User: Which surface of large ribosomal subunit protein uL13, from the DPANN group, does this 91-residue minibinder cover?

Target: MMKVIDATNLVLGRMATRVAKLALSGEEVAVVNCEKAVISGRQNSIVARYKAREVRATPFRGPRRRRHPERIVKRAIRGMLPAGKWTENSRGRLAFGRVKCYLGIPTEFKDKPLETIEKASFLKVTTPYYLTIEKLSQLLKGGHN

Starting binder: MNEKIIEAIIDRLFDYAEENGDDALDIFIIDFYNEKIDEIENTESADDFLDLFKELIEEYADGDKDLEEELESRVFDPVKEIVEEVIEEFR

Computed backbone of the complex, before any changes:
Amino acid sequence: MMKVIDATNLVLGRMATRVAKLALSGEEVAVVNCEKAVISGRQNSIVARYKAREVRATPFRGPRRRRHPERIVKRAIRGMLPAGKWTENSRGRLAFGRVKCYLGIPTEFKDKPLETIEKASFLKVTTPYYLTIEKLSQLLKGGHN
Amino acid sequence: MNEKIIEAIIDRLFDYAEENGDDALDIFIIDFYNEKIDEIENTESADDFLDLFKELIEEYADGDKDLEEELESRVFDPVKEIVEEVIEEFR
Repeated sequence: MMKVIDATNLVLGRMATRVAKLALSGEEVAVVNCEKAVISGRQNSIVARYKAREVRATPFRGPRRRRHPERIVKRAIRGMLPAGKWTENSRGRLAFGRVKCYLGIPTEFKDKPLETIEKASFLKVTTPYYLTIEKLSQLLKGGHN
Repeated sequence: MNEKIIEAIIDRLFDYAEENGDDALDIFIIDFYNEKIDEIENTESADDFLDLFKELIEEYADGDKDLEEELESRVFDPVKEIVEEVIEEFR
């Protein structure tokens, strides 16, 4: 049975570790409302960090693909999974295939119960500053460098 | 610890994550800095700094011992080596 996780107000890194763990255990996971996930911290600091990563990655695929909220979330989840060789059905590659990330709530999931990850909630973090993945995506699209 | 040493550590951690394509480490460094900034500024030693980083890992694992062990080997161990290297460079 596929778990449908609502990313709203979940801290990206904390959510990504939990989704990765679920996928490693064999569960299929859909992460919805990816644009409503958050990163803790001040906007300028977060944007500067993500722009630095974009510049380094642009030679092959370009930054446009990495600006979409569902790609930002899916990349974070991939980063929490164990690496594997190209020729292996590694645990990480198999788990990554079990994760799908979406903007909003696709119609195929509208009748399904949405779950949250309470331990990843931004309400558990002491800093008051945050940036939504939606806003991050917009700022990366409009920036130079 | 000296603010310049802390800045050097954070810069080297980000550089390491970029050089190795380590998205997990990159995310942990961002969260560490933004969530623990006040405590980081009050650290007095490498051990104090590393204890704070380990606290973040423990918060992420939240009682899951298998996840805690994985994050320790994948994330904490490289951080420890880098922190120790940077501090030696300032001696």

Model: It covers a mostly helical face rich in positive charge, including the target's Arg14, Arg18, Arg49, Arg53 and Arg75, with a nonpolar patch at Ala76 and Met80. All structures and binding outcomes here are computed, with no affinity measurements behind them. Each round alters the binder and is compared with the baseline, the best design so far.

User: What happens with phenylalanine in place of Asp23 and leucine in place of Tyr60?

Model: The pair is predicted to be severely damaging. In the baseline, Asp23 in helix 2 forms salt bridges with the target's Arg53 and Arg75, while Tyr60 in helix 3 rests against its Gly13, Arg14 and Thr17. The variant has no reliable modelled placement. Losing the charge, the ring or both could be responsible.

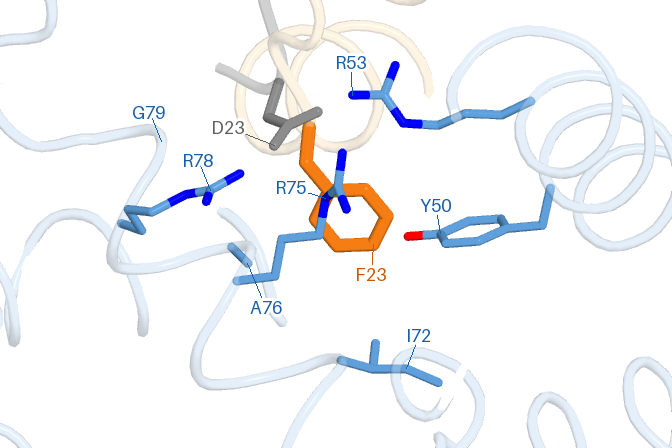
Phenylalanine in place of Asp23 near Arg53 and Arg75, with the old side chain gray, the new one orange and target residues blue. Here and below, any dashes link polar atoms that lie close in one sampled model; only those that persist from model to model count as bonds in the text.

User: And methionine in place of Leu67?

Model: Predicted affinity rises, and this becomes the baseline. Leu67, in helix 4, only grazes the target's Lys21, whereas methionine packs against both Ala20 and Lys21. The binder's Tyr60 also gains a backbone hydrogen bond to the target's Thr17. A longer, flexible nonpolar chain probably reaches this surface more easily.

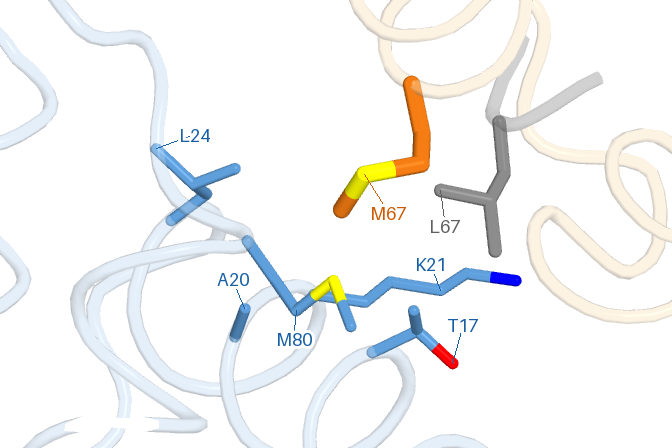
Methionine in place of Leu67, with the target's Thr17, Ala20 and Lys21.

User: What about methionine in place of Phe14, with glutamate in place of Asp31?

Model: Together they are predicted to be tolerated, with essentially no change, so the baseline stays. In helix 1, methionine keeps the phenylalanine's contact with the target's Arg49 and adds Arg53. In helix 2, glutamate reaches the target's Val11 and hydrogen-bonds to its Gly13 backbone, both of which aspartate merely brushes. Either the additions matter little or the two effects cancel.

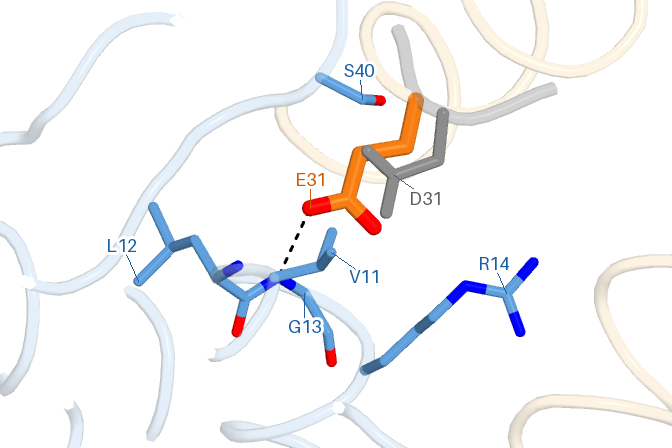
Glutamate in place of Asp31, with the target's Val11, Gly13 and Arg14.

User: How does isoleucine in place of Arg74 fare?

Model: It is predicted to bind worse. From helix 4, the binder's Arg74 hydrogen-bonds to the backbone of the target's Gly79 and Leu81. Isoleucine's side chain cannot donate such bonds, which may explain why the variant finds no dependable position on the target.

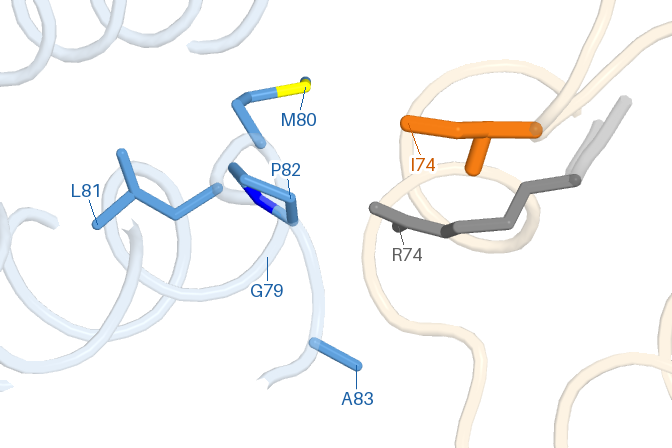
Isoleucine in place of Arg74, with the target's Gly79, Met80 and Leu81.

User: Suppose we have asparagine in place of Phe14 and glutamate in place of Asp48?

Model: This is predicted to be advantageous, and both replacements enter the baseline. Asparagine lies against the target's Arg49, as phenylalanine does. Binder position 48, in helix 3, has no lasting target contact either way, and Met67 loses its packing on the target's Lys21. These contacts do not explain the gain, and neither replacement can be credited alone.

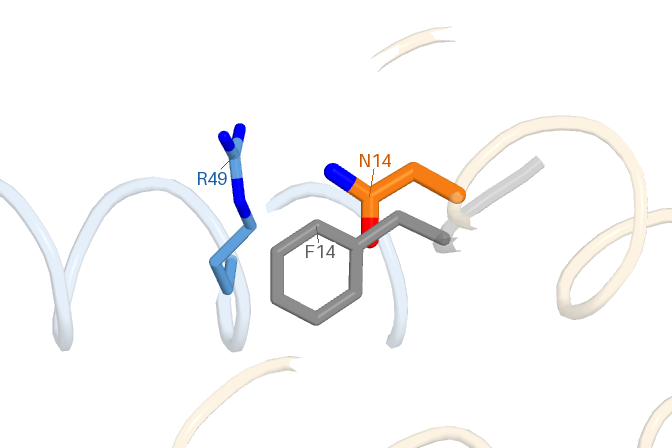
Asparagine in place of Phe14, with the target's Arg49.

User: What does glutamate in place of Asp31 do by itself?

Model: Predicted affinity falls. Aspartate only skims the target's Gly13 and Ile39, while glutamate hydrogen-bonds to the Gly13 backbone. The new bond does not account for a loss; perhaps confining a longer charged chain there costs more than the bond returns.

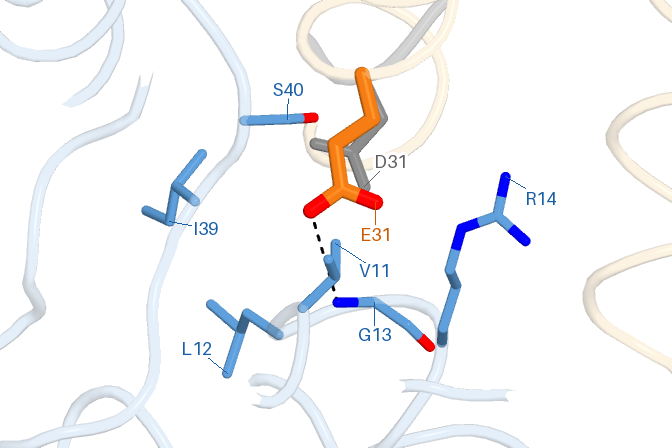
Glutamate in place of Asp31, with the target's Gly13, Ile39 and Ser40.

User: And methionine in place of Ala24, with valine in place of Ile57?

Model: The design scores far below the baseline in the predictions. Ala24, in helix 2, hardly meets the target's Gly79 and Met80, and methionine packs against Met80. Position 57, in helix 3, stays off the target, while the binder's Asp66 gains a salt bridge to the target's Arg91. The added contacts leave the drop unexplained, though crowding at 24 or poorer internal packing at 57 is possible.

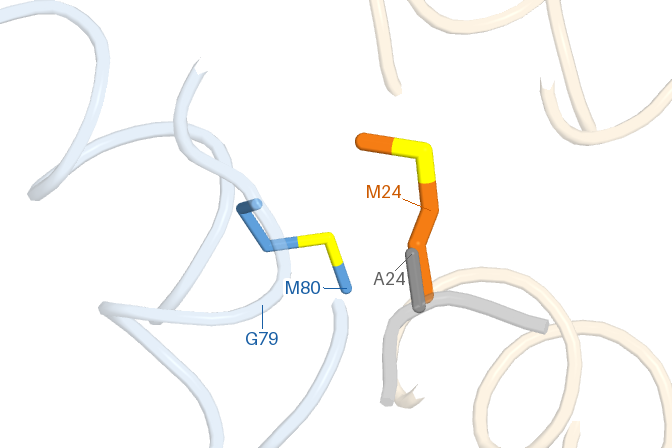
Methionine in place of Ala24, with the target's Gly79 and Met80.

User: What comes of glutamine in place of Tyr60?

Model: It is predicted to bind much worse. Tyrosine covers the target's Gly13, Arg14 and Thr17 and makes backbone hydrogen bonds with Thr17 and Arg18. With glutamine, no convincing arrangement emerges. Glycine leaves the target's backbone exposed, and a flat ring probably suits that surface better than a flexible amide.

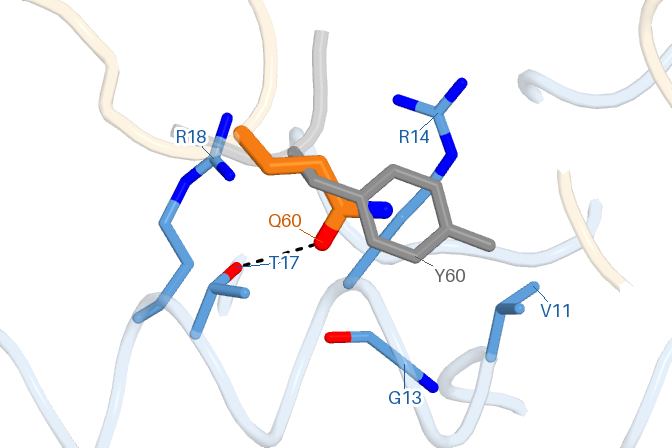
Glutamine in place of Tyr60, with the target's Gly13, Arg14, Thr17 and Arg18.

User: How about leucine in place of Ile40 and alanine in place of Tyr60?

Model: Predicted affinity falls steeply. The binder's Ile40, in helix 2, has no regular target contact, while alanine removes the ring covering the target's Gly13, Arg14 and Thr17. The complex cannot be modelled with confidence. The missing ring is the likelier cause, although leucine may contribute.

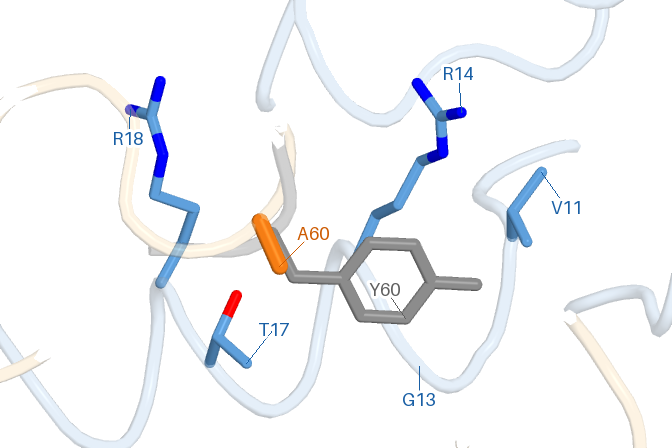
Alanine in place of Tyr60, with the target's Gly13, Arg14 and Thr17.

User: What about alanine in place of Glu19 and glutamine in place of Glu59?

Model: These are predicted to be highly damaging. Position 19, in helix 1, makes no sustained target contact in either form. In helix 3, Glu59's salt bridge to the target's Arg14 becomes a neutral hydrogen bond, while its backbone bond to Arg18 remains. Both replacements remove negative charge, plausibly weakening attraction to this positive face, but their shares cannot be separated.

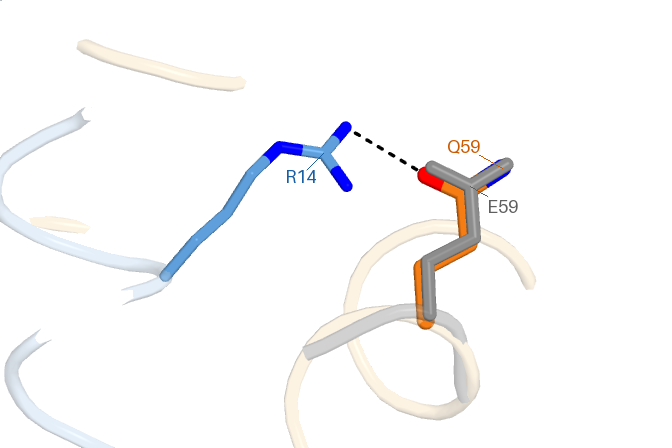
Glutamine in place of Glu59, with the target's Arg14.

User: And methionine in place of Phe28?

Model: This variant is predicted to bind worse. Phe28, in helix 2, packs against the target's Met80, and methionine fails to hold that contact. The binder's Ala24 and Tyr60 now touch Met80, apparently without compensating. Aromatic rings often pack favorably against methionine's sulfur, which may be what is lost.

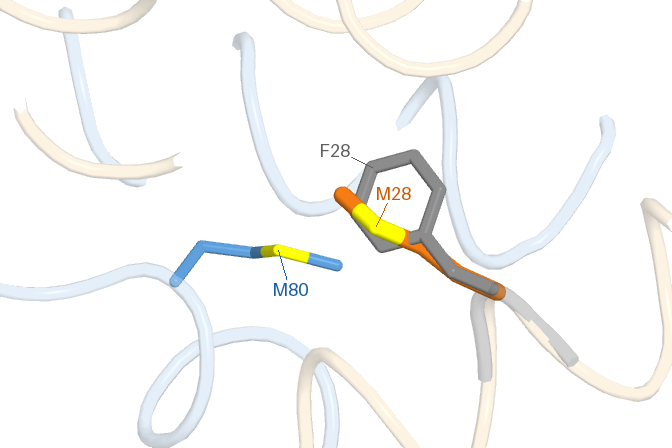
Methionine in place of Phe28, with the target's Met80.

User: What follows from glutamine in place of Asp23 and serine in place of Glu35?

Model: Predicted affinity drops. Glutamine gives up the salt bridges to the target's Arg53 and Arg75, instead touching Arg78 and Gly79 and hydrogen-bonding to the latter's backbone. Glu35, also in helix 2, pairs with the target's Arg14 and packs on its Ser40 and Val125, whereas serine scarcely reaches Arg14 or Ser40. Lost charge pairing or lost reach could underlie the decline.

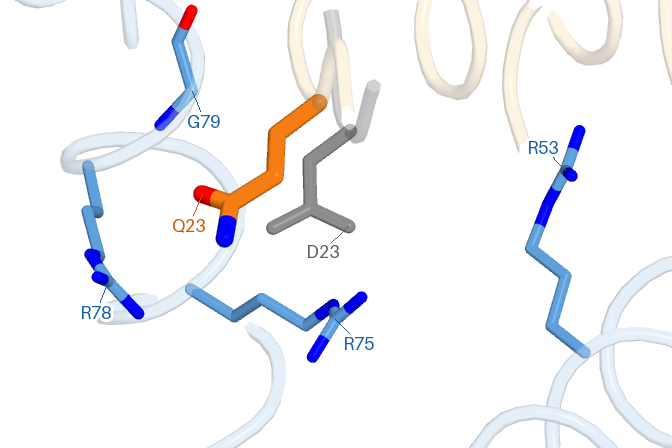
Glutamine in place of Asp23, with the target's Arg53, Arg75, Arg78 and Gly79.

User: And tryptophan in place of Asp23, with threonine in place of Phe28?

Model: The combination is predicted to bind far worse, and its placement is uncertain. Tryptophan puts a bulky neutral ring where aspartate pairs with the target's Arg53 and Arg75, and threonine removes the ring touching its Met80. Either change could unsettle helix 2's fit.

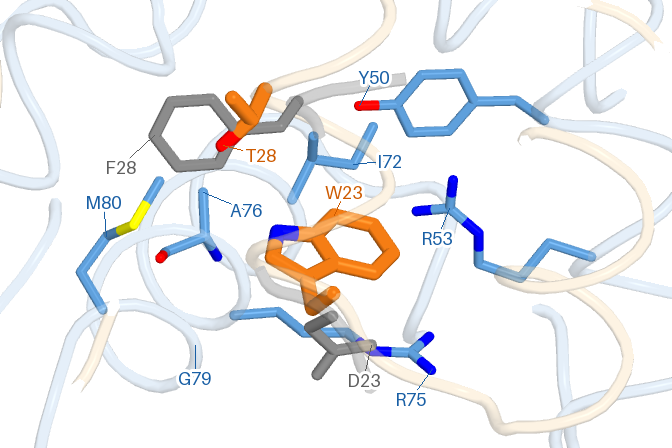
Tryptophan in place of Asp23 and threonine in place of Phe28, with the target's Arg53, Arg75 and Met80.

User: What happens with histidine in place of Asp26 and methionine in place of Glu70?

Model: Predicted affinity rises, and both are carried forward. In helix 2, histidine exchanges a salt bridge with the target's Arg53 for packing across Arg49, Tyr50 and Arg53. In helix 4, Glu70 touches the target's Pro82, while methionine settles against Met80. Broader ring contact and added nonpolar packing could each help, so the gain belongs to the pair. Evidently not every acidic residue is needed.

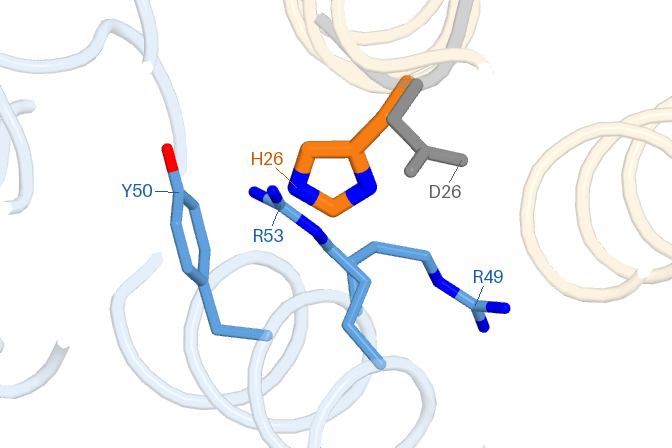
Histidine in place of Asp26, with the target's Arg49, Tyr50 and Arg53.

User: How do methionine in place of Ala24 and glutamate in place of Asp31 fare together?

Model: They score far below the new baseline in the predictions. Methionine turns light contact with the target's Gly79 and Met80 into packing, and glutamate reaches its Val11 and Gly13 backbone. The binder's Tyr60, however, loses its backbone bond to the target's Thr17. The longer side chains may shift the binder out of its preferred fit.

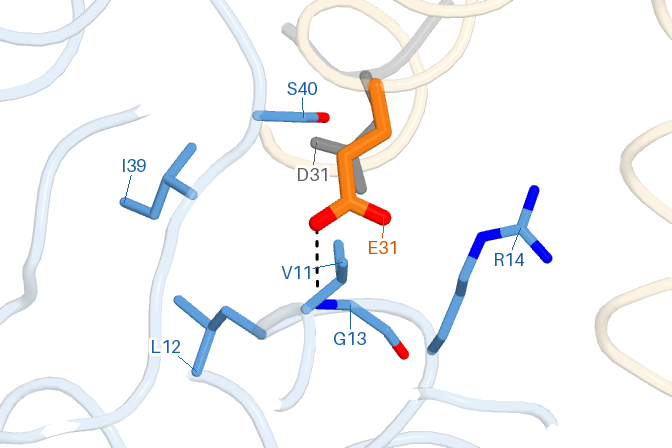
Glutamate in place of Asp31, with the target's Val11, Gly13 and Ile39.

User: And glutamate in place of Asp31, with glutamine in place of Tyr60?

Model: The pair is predicted to be strongly damaging. Glutamate again meets the target's Val11 and Gly13. Glutamine keeps contact with the target's Arg14 and bonds through the backbone to Arg18, but leaves Gly13 and Thr17. The binder's Ile27 also comes off the target's Met80. Each replacement is unfavorable alone on an earlier baseline, so both may contribute.

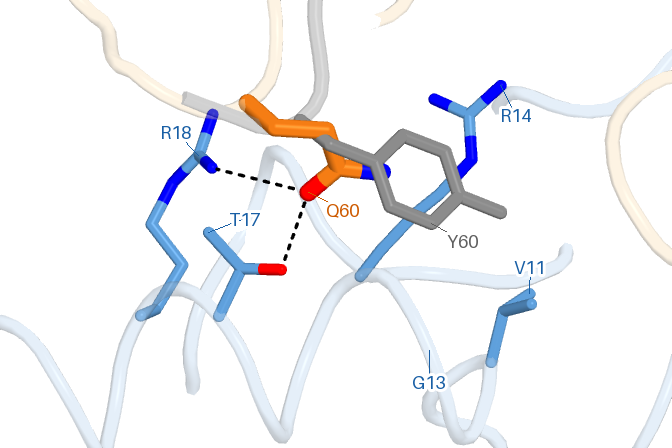
Glutamine in place of Tyr60, with the target's Val11, Gly13, Arg14 and Thr17.

User: What about glutamine in place of Tyr60 and phenylalanine in place of Met67?

Model: Predicted affinity falls sharply. Glutamine touches the target's Arg14 and Thr17 and hydrogen-bonds to Thr17, but no longer covers Gly13. Phenylalanine extends methionine's contact with the target's Thr17 to Lys21 and Leu24. Elsewhere, the binder's Asn14 and His26 lose their packing on the target's Arg49. The new ring does not rescue the design, and its own effect is unresolved.

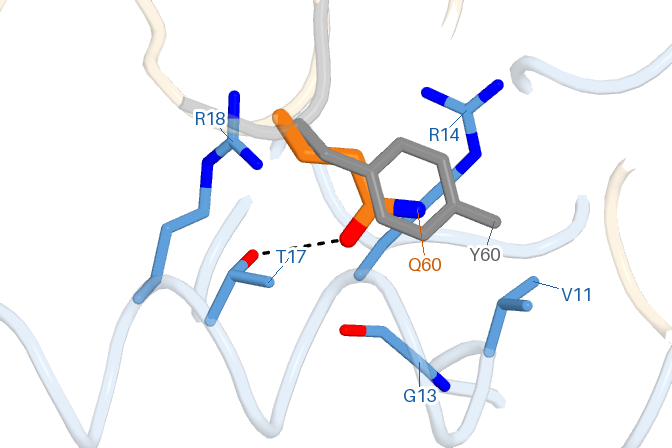
Glutamine in place of Tyr60, with the target's Gly13, Arg14 and Thr17.

User: And glutamine in place of Tyr60 alone, on this baseline?

Model: It is predicted to bind much worse here too. Glutamine packs on the target's Arg14 and forms hydrogen bonds involving backbone with Arg14, Thr17 and Arg18, but tyrosine's packing on Gly13 and Thr17 disappears. This suggests that extra hydrogen bonds cannot substitute for the ring's broad coverage.

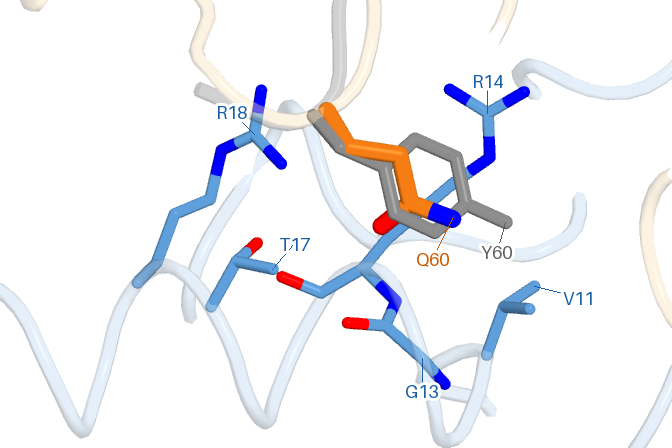
Glutamine in place of Tyr60, with the target's Gly13, Arg14, Thr17 and Arg18.

User: What does glutamine in place of Glu35 do?

Model: It is predicted to be tolerated, scoring about level with the baseline, which is retained. The salt bridge to the target's Arg14 becomes a hydrogen bond, and packing on its Val125 persists. Length and hydrogen bonding seem to matter more than charge here, perhaps because the binder's Glu59 also pairs with that arginine.

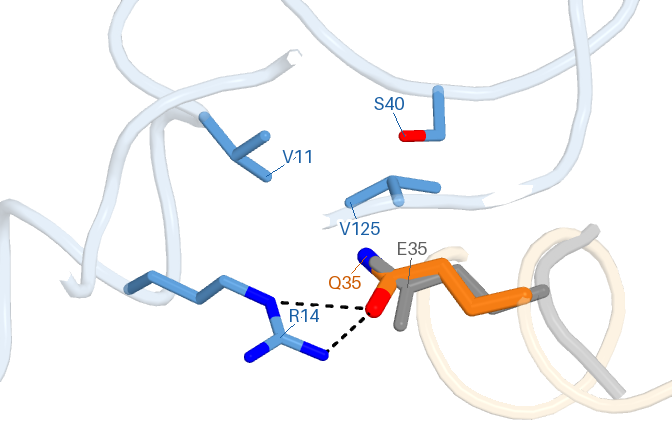
Glutamine in place of Glu35, with the target's Arg14, Ser40 and Val125.

User: Which design comes out best overall?

Model: It is the one carrying Asn14, His26, Glu48, Met67 and Met70. It is predicted to bind far better than the starting design, with a confidently modelled interface.

Its sequence: MNEKIIEAIIDRLNDYAEENGDDALHIFIIDFYNEKIDEIENTESADEFLDLFKELIEEYADGDKDMEEMLESRVFDPVKEIVEEVIEEFR

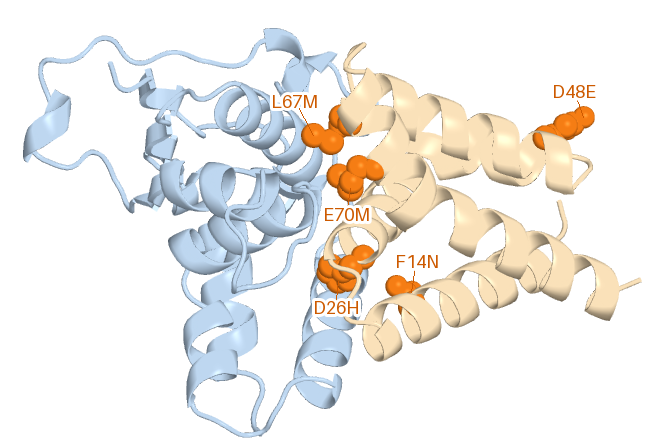
The whole final complex, with the target pale blue, the binder pale orange and side chains that differ from the start as orange spheres.

User: What does this target want from a binder?

Model: The predictions favor aromatic packing surrounded by well-placed charges. The clearest preference is for the binder's Tyr60 over the target's Gly13, Arg14 and Thr17. The target's Met80 suits nonpolar partners, supplied by the binder's Phe28, Ile27 and Met70. Methionine is favored over leucine at binder position 67, and His26, introduced together with Met70, lies across the target's Arg49, Tyr50 and Arg53.

Acidic side chains appear to suit binder position 23, facing the target's Arg53, Arg75 and Arg78, and position 59, facing Arg14, though both are changed only in pairs. The binder's Asp62, never varied, pairs with the target's Arg18 and Lys119. Position 35 accepts glutamate or glutamine, and the binder's Arg74 supplies hydrogen bonds to the target's backbone.

The predictions argue against removing the rings at binder positions 28 and 60, putting isoleucine at 74, or lengthening Asp31. Less certainly, they disfavor bulky aromatics at 23 and methionine at 24, even though the latter adds contact with the target.